The target is exopolyphosphatase / guanosine-5'-triphosphate,3'-diphosphate pyrophosphatase.

Target sequence: MADVRLAVLDIGSNSVHLLVVDAHVGAPPLPATSHKEVLRLAEYLKDDGSISTYGQNRLVEFVRDSIDIAEDQGSEQILAFATSAIRSAPNGDETIDRIRHETGVELNVMSGEDEARVTFLAVRRWFGWSAGSILLMDIGGGSLELASGRDEYPDAALSLPLGAGRMHRDFLQSDVPSSDEVDGLRKYARHTIGRVAGNLNRVGRPDRMVGSSKTFRSLARIAGAAPSGAGIFVPRELKRKDMPGIIDELVHRTPSQRAALPGVSEARSGQVLAGAIVAEAAMTIFDVSTLRISPWALREGIIMRQLDLLDSSEVLSPTRPGIGALPPPALTMPSNGTSTGGTPDLSSADDAGAAIRPPVPAATAVPTAAAGSGRAAGSKRRK

Starting minibinder sequence: MRKLTDEELKEKVTEFYEEFKDLEDEEEYNILAIIHIIYLSKANGLTIEQEQDLFQYLNELGRR

The predicted pose of the binder on its target:
């Protein structure tokens, strides 16, 4: 059997997934094993946003189990990646280092601008060359990625600290936020996007405007787009004219009530309102009347980029050394030299809050019934 | 190994579509589709434009 057994390990903000696949030249790939676990990283964050020791233990355990499964299956390569949720934590680097030391897996780490470029690659390949110039918006938990271009990679790419989870935490901590909280976020989002809009607008008027990520999928679903069960090929859209109604529905509901809306999971029910406000701000600043929803985003882009690095000899001669991480992606994409690649982005992003800053967080809040404790942050970090 | 023609490449993408069109897990489907098309591309020395054409062909098969 002349095949390559590839393990794909994806550590996301809401789930972790190992997929072992037999890849064959000239035949459809065969899934061999799937190991998936719901792991909502936000449930393991301390008050300062760092990942608790228990959360780190869960990640290490999952990666270790995944390595054991991949090795037992005879996997020859492992493609391992983590989305920005881990990197956004204050101890994100420590967590990645711990995983490496305890499991041998080196997770790939990209800047937010590089994530925007890689997400654009996936969106480009989904819509193809007939889409022409694309303007991409991707709202994750920690950041909003913006990219625009005519080629395989974008001519401009930016990452802003406007993720749905971050904006919920910083502006909308109440279950049903006040109009002042909503207005504060709206102003902050418009101001922050407005400062960079020129960088994207200089690329030219886009032919296709695209939203990616589960935030945009959820918003489109609330607006009546086809459910996920209809398949990835059914076109889905989000119209700016629907955004005020979507926001009105969300603002009058608790997170539990939002989870009853179509397309809103319980895991994302708290942050979906913040995501809607950021989406409306972005669509307004860029004068977007309709977004097309991409089913492909960062995960698909990372996989495509990693597989693109393989040469023909590696595909045609599938024998490979034992399990190891694929080479890390380049720090900058080859299509354009960009002045943004060398700038430290973490501290700048944190201090980019110009005139409007998030309010000081109130005392929490509302744990689930099983975890109802007003104890100090240290008690949340107990095993 | 002989390089496949454009028609033969599309046949291989069609085989993938027919095998997996009813797969319920979107994330798994996406990963399998990407692996199939990129391996097919690498084995046949396709340009980026030709590889893109295969992704578009898969999309055309999936639309109704």
């Amino acid at each position: 059997m002349a095949d390559v057994r590839l393990a794909v390990l994806d550590i996301g903000s809401n789930s972790v997934h190992l997929l072992v696949v037999d890849a064959h030249v000239g035949a459809p790939p065969l899934p061999a094993t799937s190991h998936k676990e719901v792991l909502r990283l936000a449930e393991y964050l301390k008050d300062d946003g760092s990942i608790s020791t228990y959360g780190q233990n869960r990640l290490v355990e999952f990666v270790r189990d995944s390595i054991d499964i991949a090795e037992d299956q005879g996997s020859e390569q492992i493609l391992a990646f983590a989305t920005s949720a881990i990197r956004s934590a204050p101890n994100g680097d420590e967590t990645i280092d711990r995983i490496r030391h305890e499991t041998g897996v080196e997770l790939n780490v990209m800047s937010g601008e590089d994530e925007a470029r890689v997400t654009f690659l996936a969106v480009r390949r989904w819509f193809g060359w007939s889409a022409g110039s694309i303007l991409l918006m991707d709202i994750g938990g920690g950041s909003l990625e913006l990219a625009s271009g005519r080629d395989e990679y974008p001519d401009a790419a930016l990452s802003l600290p406007l993720g749905a989870g971050r904006m919920h935490r910083d502006f909308l901590q109440s279950d049903v936020p006040s109009s002042d909280e909503v207005d504060g976020l709206r102003k902050y989002a418009r101001h922050t996007i407005g400062r960079v809009a020129g960088n994207l607008n200089r690329v030219g008027r886009p032919d296709r405007m695209v939203g990616s990520s589960k935030t945009f999928r959820s918003l489109a679903r609330i607006a009546g787009a086809a459910p996920s069960g209809a398949g990835i090929f059914v076109p889905r859209e989000l119209k700016r004219k629907d955004m005020p109604g979507i926001i009105d529905e969300l603002v009058h509901r608790t997170p539990s009530q939002r989870a009853a809306l179509p397309g809103v999971s319980e895991a994302r029910s708290g942050q979906v309102l913040a995501g809607a406000i950021v989406a409306e701000a972005a669509m307004t600043i860029f004068d977007v009347s309709t977004l097309r929803i991409s089913p492909w985003a960062l995960r698909e882009g990372i996989i495509m980029r990693q597989l693109d690095l393989l040469d023909s000899s590696e595909v045609l001669s599938p024998t490979r050394p034992g399990i190891g991480a694929l080479p890390p992606p380049a720090l900058t994409m080859p299509s354009n030299g960009t002045s943004t690649g060398g700038t430290p982005d973490l501290s700048s992003a944190d201090d980019a809050g110009a005139a409007i800053r998030p309010p000081v967080p109130a005392a929490t809040a509302v744990p689930t019934a099983a975890a109802g404790s007003g104890r100090a942050a240290g008690s949340k970090r107990r095993k | 190994m002989r390089k496949l023609t454009d028609e033969e490449l599309k046949e291989k993408v069609t085989e993938f579509y027919e095998e997996f069109k009813d797969l319920e897990d979107e994330e798994e489907y996406n990963i399998l589709a990407i692996i199939h098309i990129i391996y097919l591309s690498k084995a046949n020395g396709l340009t980026i434009e030709q590889e893109q054409d295969l992704f578009q062909y898969l999309n055309e098969l999936g639309r109704r």

All structures and binding effects described here are computed predictions, not measurements.

Ile48Thr, in the binder's third helix, is predicted to improve binding. Isoleucine packs against target Glu152, whereas threonine only grazes it. A small polar group may suit this acidic neighbour better, though contacts also shift elsewhere, with binder Phe55 reaching target Met304. This mutant becomes the parent, the design on which further swaps are made.

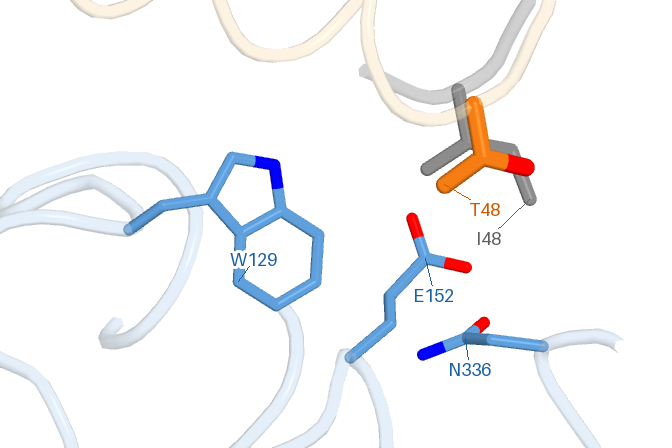
Ile48Thr beside target Trp129 and Glu152, with the old side chain gray, the new one orange and target residues blue. Here and below, any dashes link polar atoms that lie close in one sampled model; the text follows the consensus of the predictions, so the two can differ.

Glu27Leu, in the second helix, makes the design much less likely to bind, by the model. The glutamate forms salt bridges with target Lys36 and Arg299, while leucine merely rests against target Asp10. Leaving those positive charges without their partner probably explains the loss. The parent keeps Glu27.

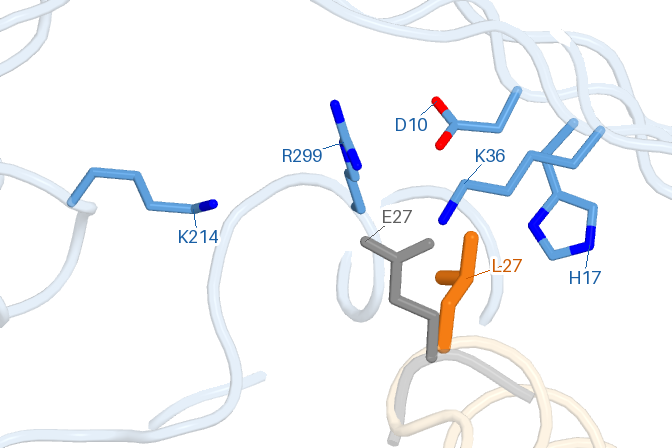
Glu27Leu among target Asp10, Lys36, Lys214 and Arg299.

With Phe20Tyr, in the first helix, the mutant is more likely to bind, by the model. The ring still lies on target Pro31, and the added hydroxyl can account for a new hydrogen bond to the backbone of target Pro29. Tyrosine appears to suit a proline-rich loop, which offers both nonpolar rings and backbone carbonyls. The swap is carried forward.

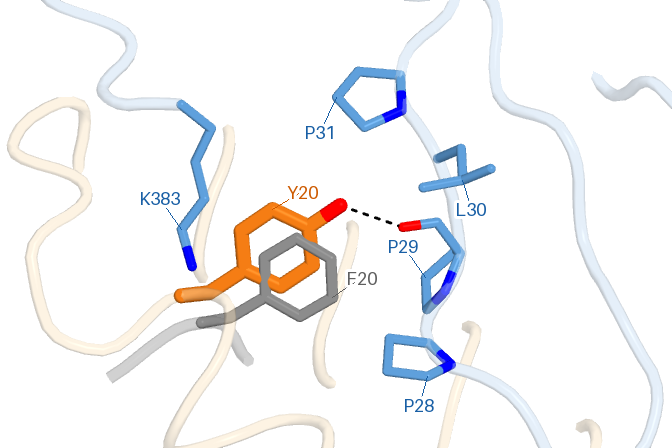
Phe20Tyr against target Pro28, Pro29, Leu30 and Pro31.

Tyr20Arg + Glu26Trp + Glu27Met + Lys42Thr is predicted to impair binding severely. Arg20 keeps the backbone hydrogen bond but leaves target Pro31. In the second helix, Trp26 spreads over a wider surface at the cost of a salt bridge to target Arg217, Met27 gives up those to target Lys36 and Arg299, and Thr42 loses a hydrogen bond to the backbone of target Asp308. New packing seems a poor substitute for these polar links, though the swaps cannot be judged separately. None is kept.

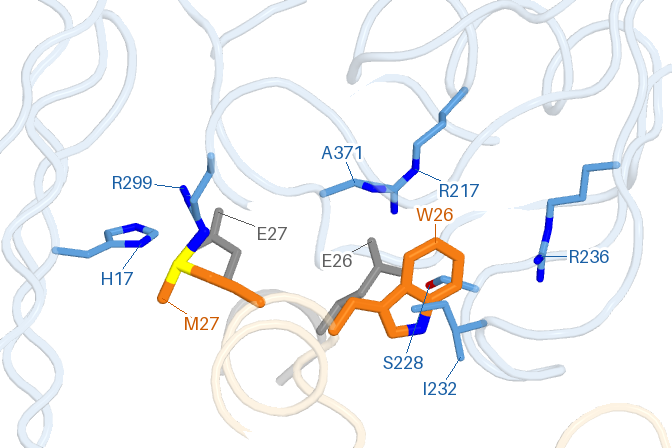
Glu26Trp and Glu27Met near target His17, Arg217, Ile232 and Arg299.

Phe16Ile + Glu19Arg + Glu51Ile + Phe55Tyr leaves the design far less likely to bind, by the model. In the first helix, Ile16 loses the phenylalanine's packing on target Pro28 and Pro29, although Arg19 now meets Pro28. In the third, Ile51 forfeits a salt bridge to target Arg125, while Tyr55 keeps the same neighbours as before. The missing ring and charge pair are plausible causes, and the parent stands.

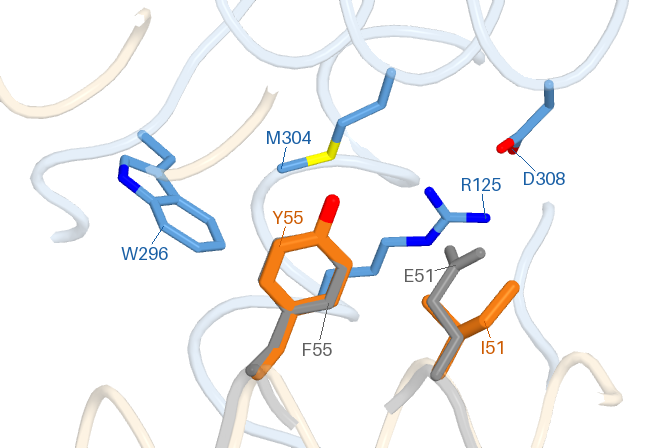
Phe55Tyr and Glu51Ile with target Arg125, Trp296, Met304 and Asp308.

For Glu19Ser + Ile31Val + Leu32Ala + Arg63Ala, the prediction is sharply impaired binding. Positions 19 and 63 have little contact to lose. In the second helix, however, Val31 no longer reaches target Val8, and Ala32 withdraws from target Pro29 and Pro31, hardly brushing Val21. The shorter side chains probably underfill this hydrophobic patch. The mutant is set aside.

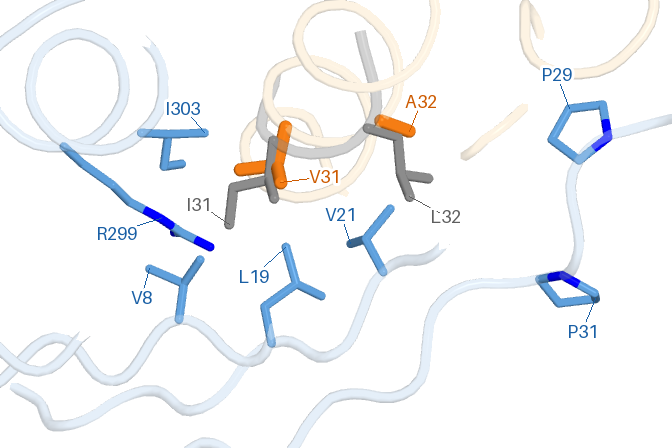
Ile31Val and Leu32Ala facing target Val8, Leu19, Val21, Pro29 and Pro31.

His36Tyr, in the second helix, is predicted to impair binding greatly. Both rings pack on target Ala27, Pro28 and Pro29, but only histidine forms a hydrogen bond to the Ala27 backbone. That bond may matter in this parent, which retains His36.

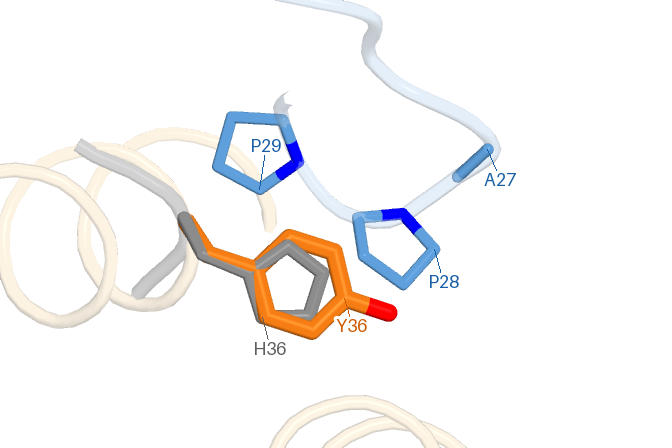
His36Tyr next to target Ala27, Pro28 and Pro29.

Leu23Ile, in the loop after the first helix, makes binding less likely, by the model. Neither side chain touches the target consistently, so the contacts offer no explanation. Leu23 stays.

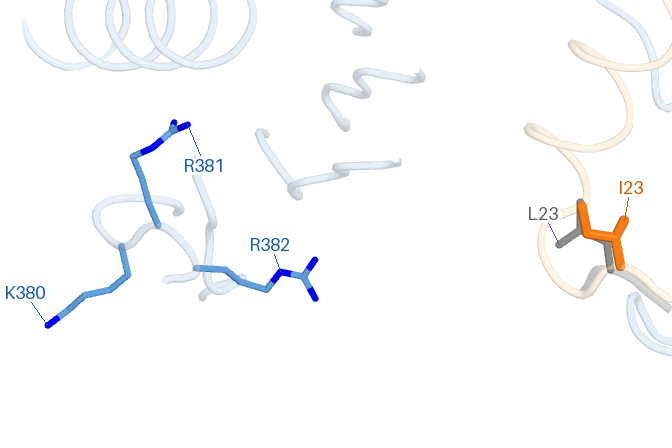
Leu23Ile with target Lys380, Arg381 and Arg382.

His36Tyr + Ser41Ala + Gln52Ile + Arg63Met is predicted to improve binding. Tyr36 again lacks the histidine's hydrogen bond, and position 41 has no stable target contact either way. In the third helix, Ile52 retains the glutamine's packing on target Arg125 and Trp129 and adds Gly128 and Glu152. Met63 settles on target Trp126 and Phe233, where arginine only skimmed Phe233. Since Tyr36 alone fares badly, the gain presumably depends on its companions, perhaps through this nonpolar packing, but none is isolated. All four swaps enter the parent.

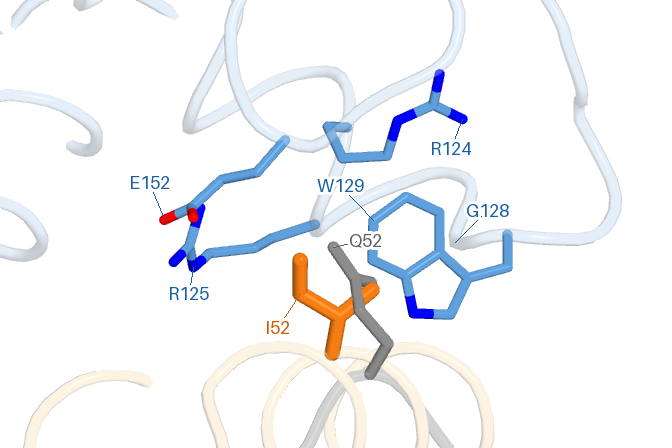
Gln52Ile among target Arg124, Arg125, Gly128, Trp129 and Glu152.

Glu19Val leaves predicted binding essentially unchanged. This first-helix glutamate scarcely reaches target Pro28, and valine finds no lasting partner, which suggests a peripheral position. The parent keeps Glu19.

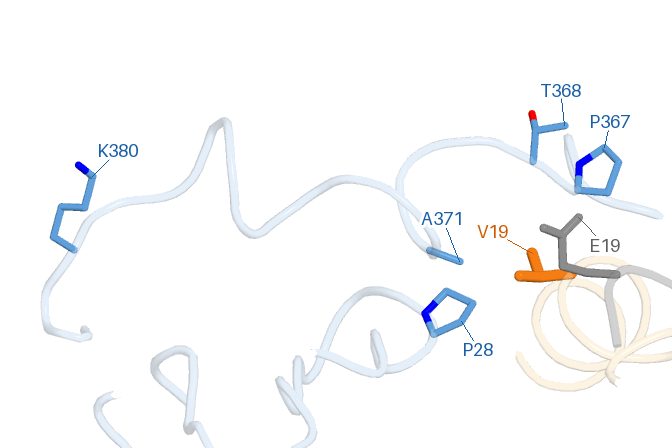
Glu19Val with target Pro28, Pro367 and Thr368.

The Met63Trp mutant is about as likely to bind as the parent, by the model. Tryptophan preserves the packing on target Trp126 and Phe233 and adds Phe127, while binder Ile52 slips away from target Glu152. The aromatic patch seems to accept either nonpolar side chain without rewarding extra bulk. Met63 remains.

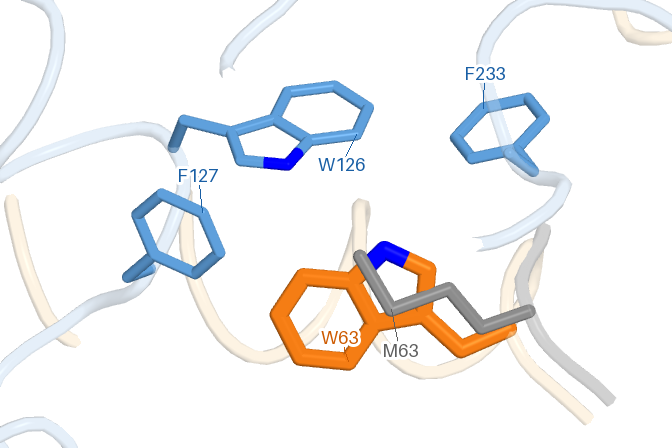
Met63Trp against target Trp126, Phe127 and Phe233.

Leu23Ile, made on the present parent, has no appreciable effect on predicted binding. The loop residue again stays clear of regular target contact, so the earlier penalty does not look like a general rule for this position. The swap is not adopted.

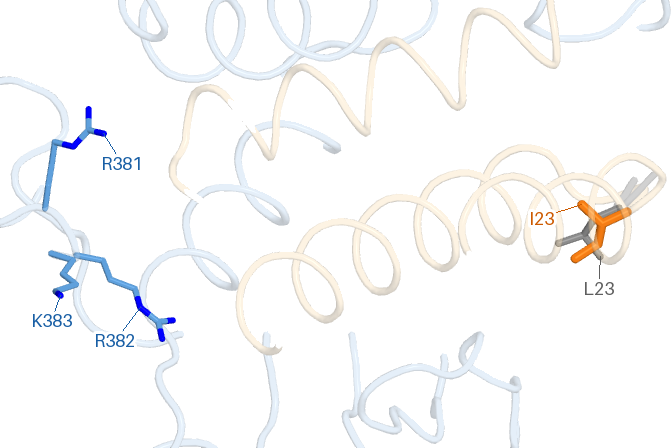
Leu23Ile with target Arg381, Arg382 and Lys383.

By the model, Phe16Leu + Asn30Gln + Ile52Val + Met63Arg is much less likely to bind. Leu16 loses target Pro29 and only grazes Pro28. Gln30, in the second helix, keeps the asparagine's hydrogen bond to target Trp296 but not the one to Glu300. Val52 loses target Arg125 and Glu152 while gaining Arg124, and Arg63 leaves the aromatic patch for target Pro235. Any of these changes could contribute, and the parent is retained.

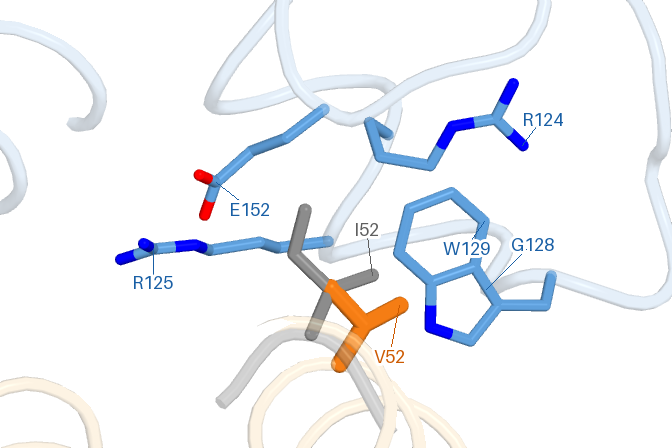
Ile52Val near target Arg124, Arg125, Gly128, Trp129 and Glu152.

Glu27Asp is predicted to make little difference to binding. The shorter acid still pairs with target Lys36 and Arg299, and its nearby like charge is now target Glu300 instead of Asp10. Set beside the leucine mutant, this suggests that charge matters more here than length. Glu27 stays in place.

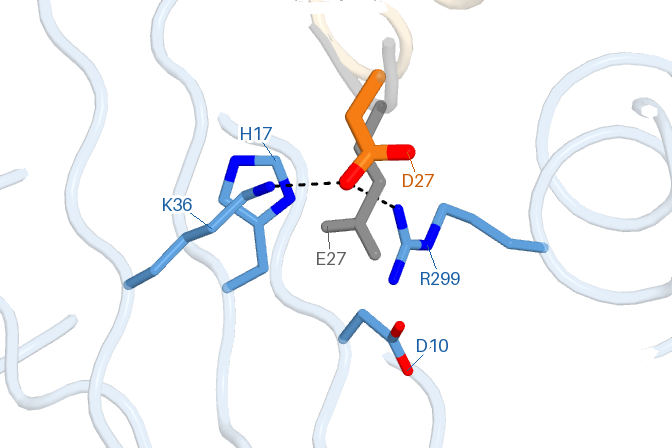
Glu27Asp among target Asp10, His17, Lys36 and Arg299.

A large drop in predicted binding follows Glu18Met + Glu27Leu + Glu28Pro + Ile52Ala. Position 18, in the first helix, has no persistent contact before or after. Leu27 again removes the salt bridges, which may be damaging enough by itself. Beside it, Pro28 loses the glutamate's hydrogen bond to target Ser34 and most of its packing on target His17 and Leu19, while Ala52 holds on to only target Trp129. The parent is unchanged.

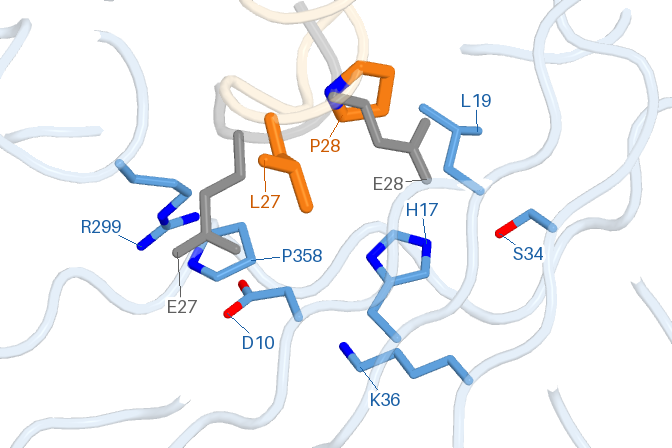
Glu27Leu and Glu28Pro with target His17, Leu19, Ser34, Lys36 and Arg299.

Glu19Leu + Lys21Pro + Asn30Phe + Ala43Leu is predicted to impair binding markedly. Leu19 gains packing on target Pro28, and Leu43, in the second helix, on target Val25. Loop position 21 stays off the target, although proline could strain it. Phe30 touches target Trp126, Ile232, Pro295 and Trp296, but cannot make the asparagine's hydrogen bonds to Trp296 and Glu300. Their loss may outweigh the added packing, though it is not tested alone. These swaps are dropped.

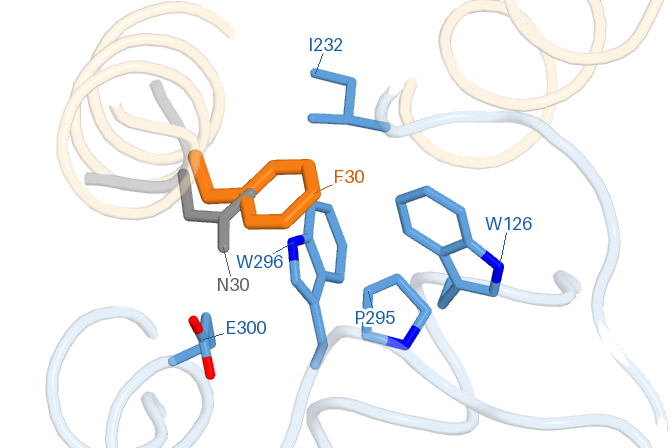
Asn30Phe amid target Trp126, Ile232, Pro295, Trp296 and Glu300.

The best design overall carries Phe20Tyr + His36Tyr + Ser41Ala + Ile48Thr + Gln52Ile + Arg63Met and is far more likely to bind than the starting design, by the model.

Its sequence: MRKLTDEELKEKVTEFYEEYKDLEDEEEYNILAIIYIIYLAKANGLTTEQEIDLFQYLNELGMR

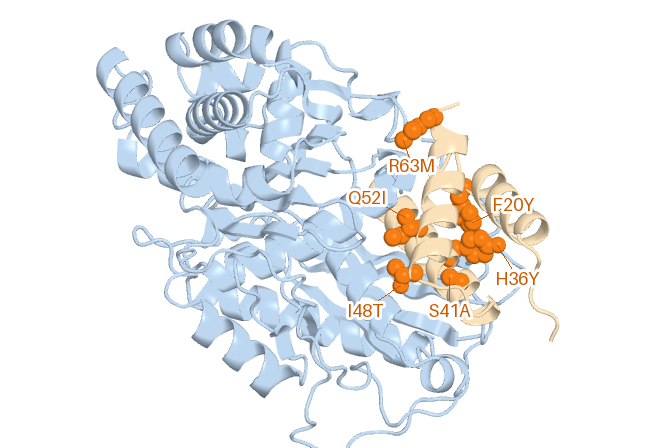
The whole final complex, with the target pale blue, the binder pale orange and side chains that differ from the start as orange spheres.

The predictions favor a binder that combines hydrophobic packing with well-placed polar groups. Single swaps support an acid at position 27 for target Lys36 and Arg299, tyrosine at 20 for the target's proline-rich loop, and threonine over isoleucine at 48. Position 36 needs care, since tyrosine is costly alone yet present in the best combination.

With less certainty, because the evidence comes from combined swaps, the predictions favor an aromatic ring at binder position 16 and full-sized aliphatic side chains at 31 and 32, covering the target's prolines and its Val8, Leu19 and Val21. They also favor asparagine at 30 for target Trp296 and Glu300, glutamate at 51 for target Arg125, isoleucine at 52 against target Trp129, and methionine or tryptophan at 63 against target Trp126 and Phe233. They weigh against shrinking the packed side chains, and against trading the salt bridges or hydrogen bonds of positions 27 and 30 for nonpolar surface.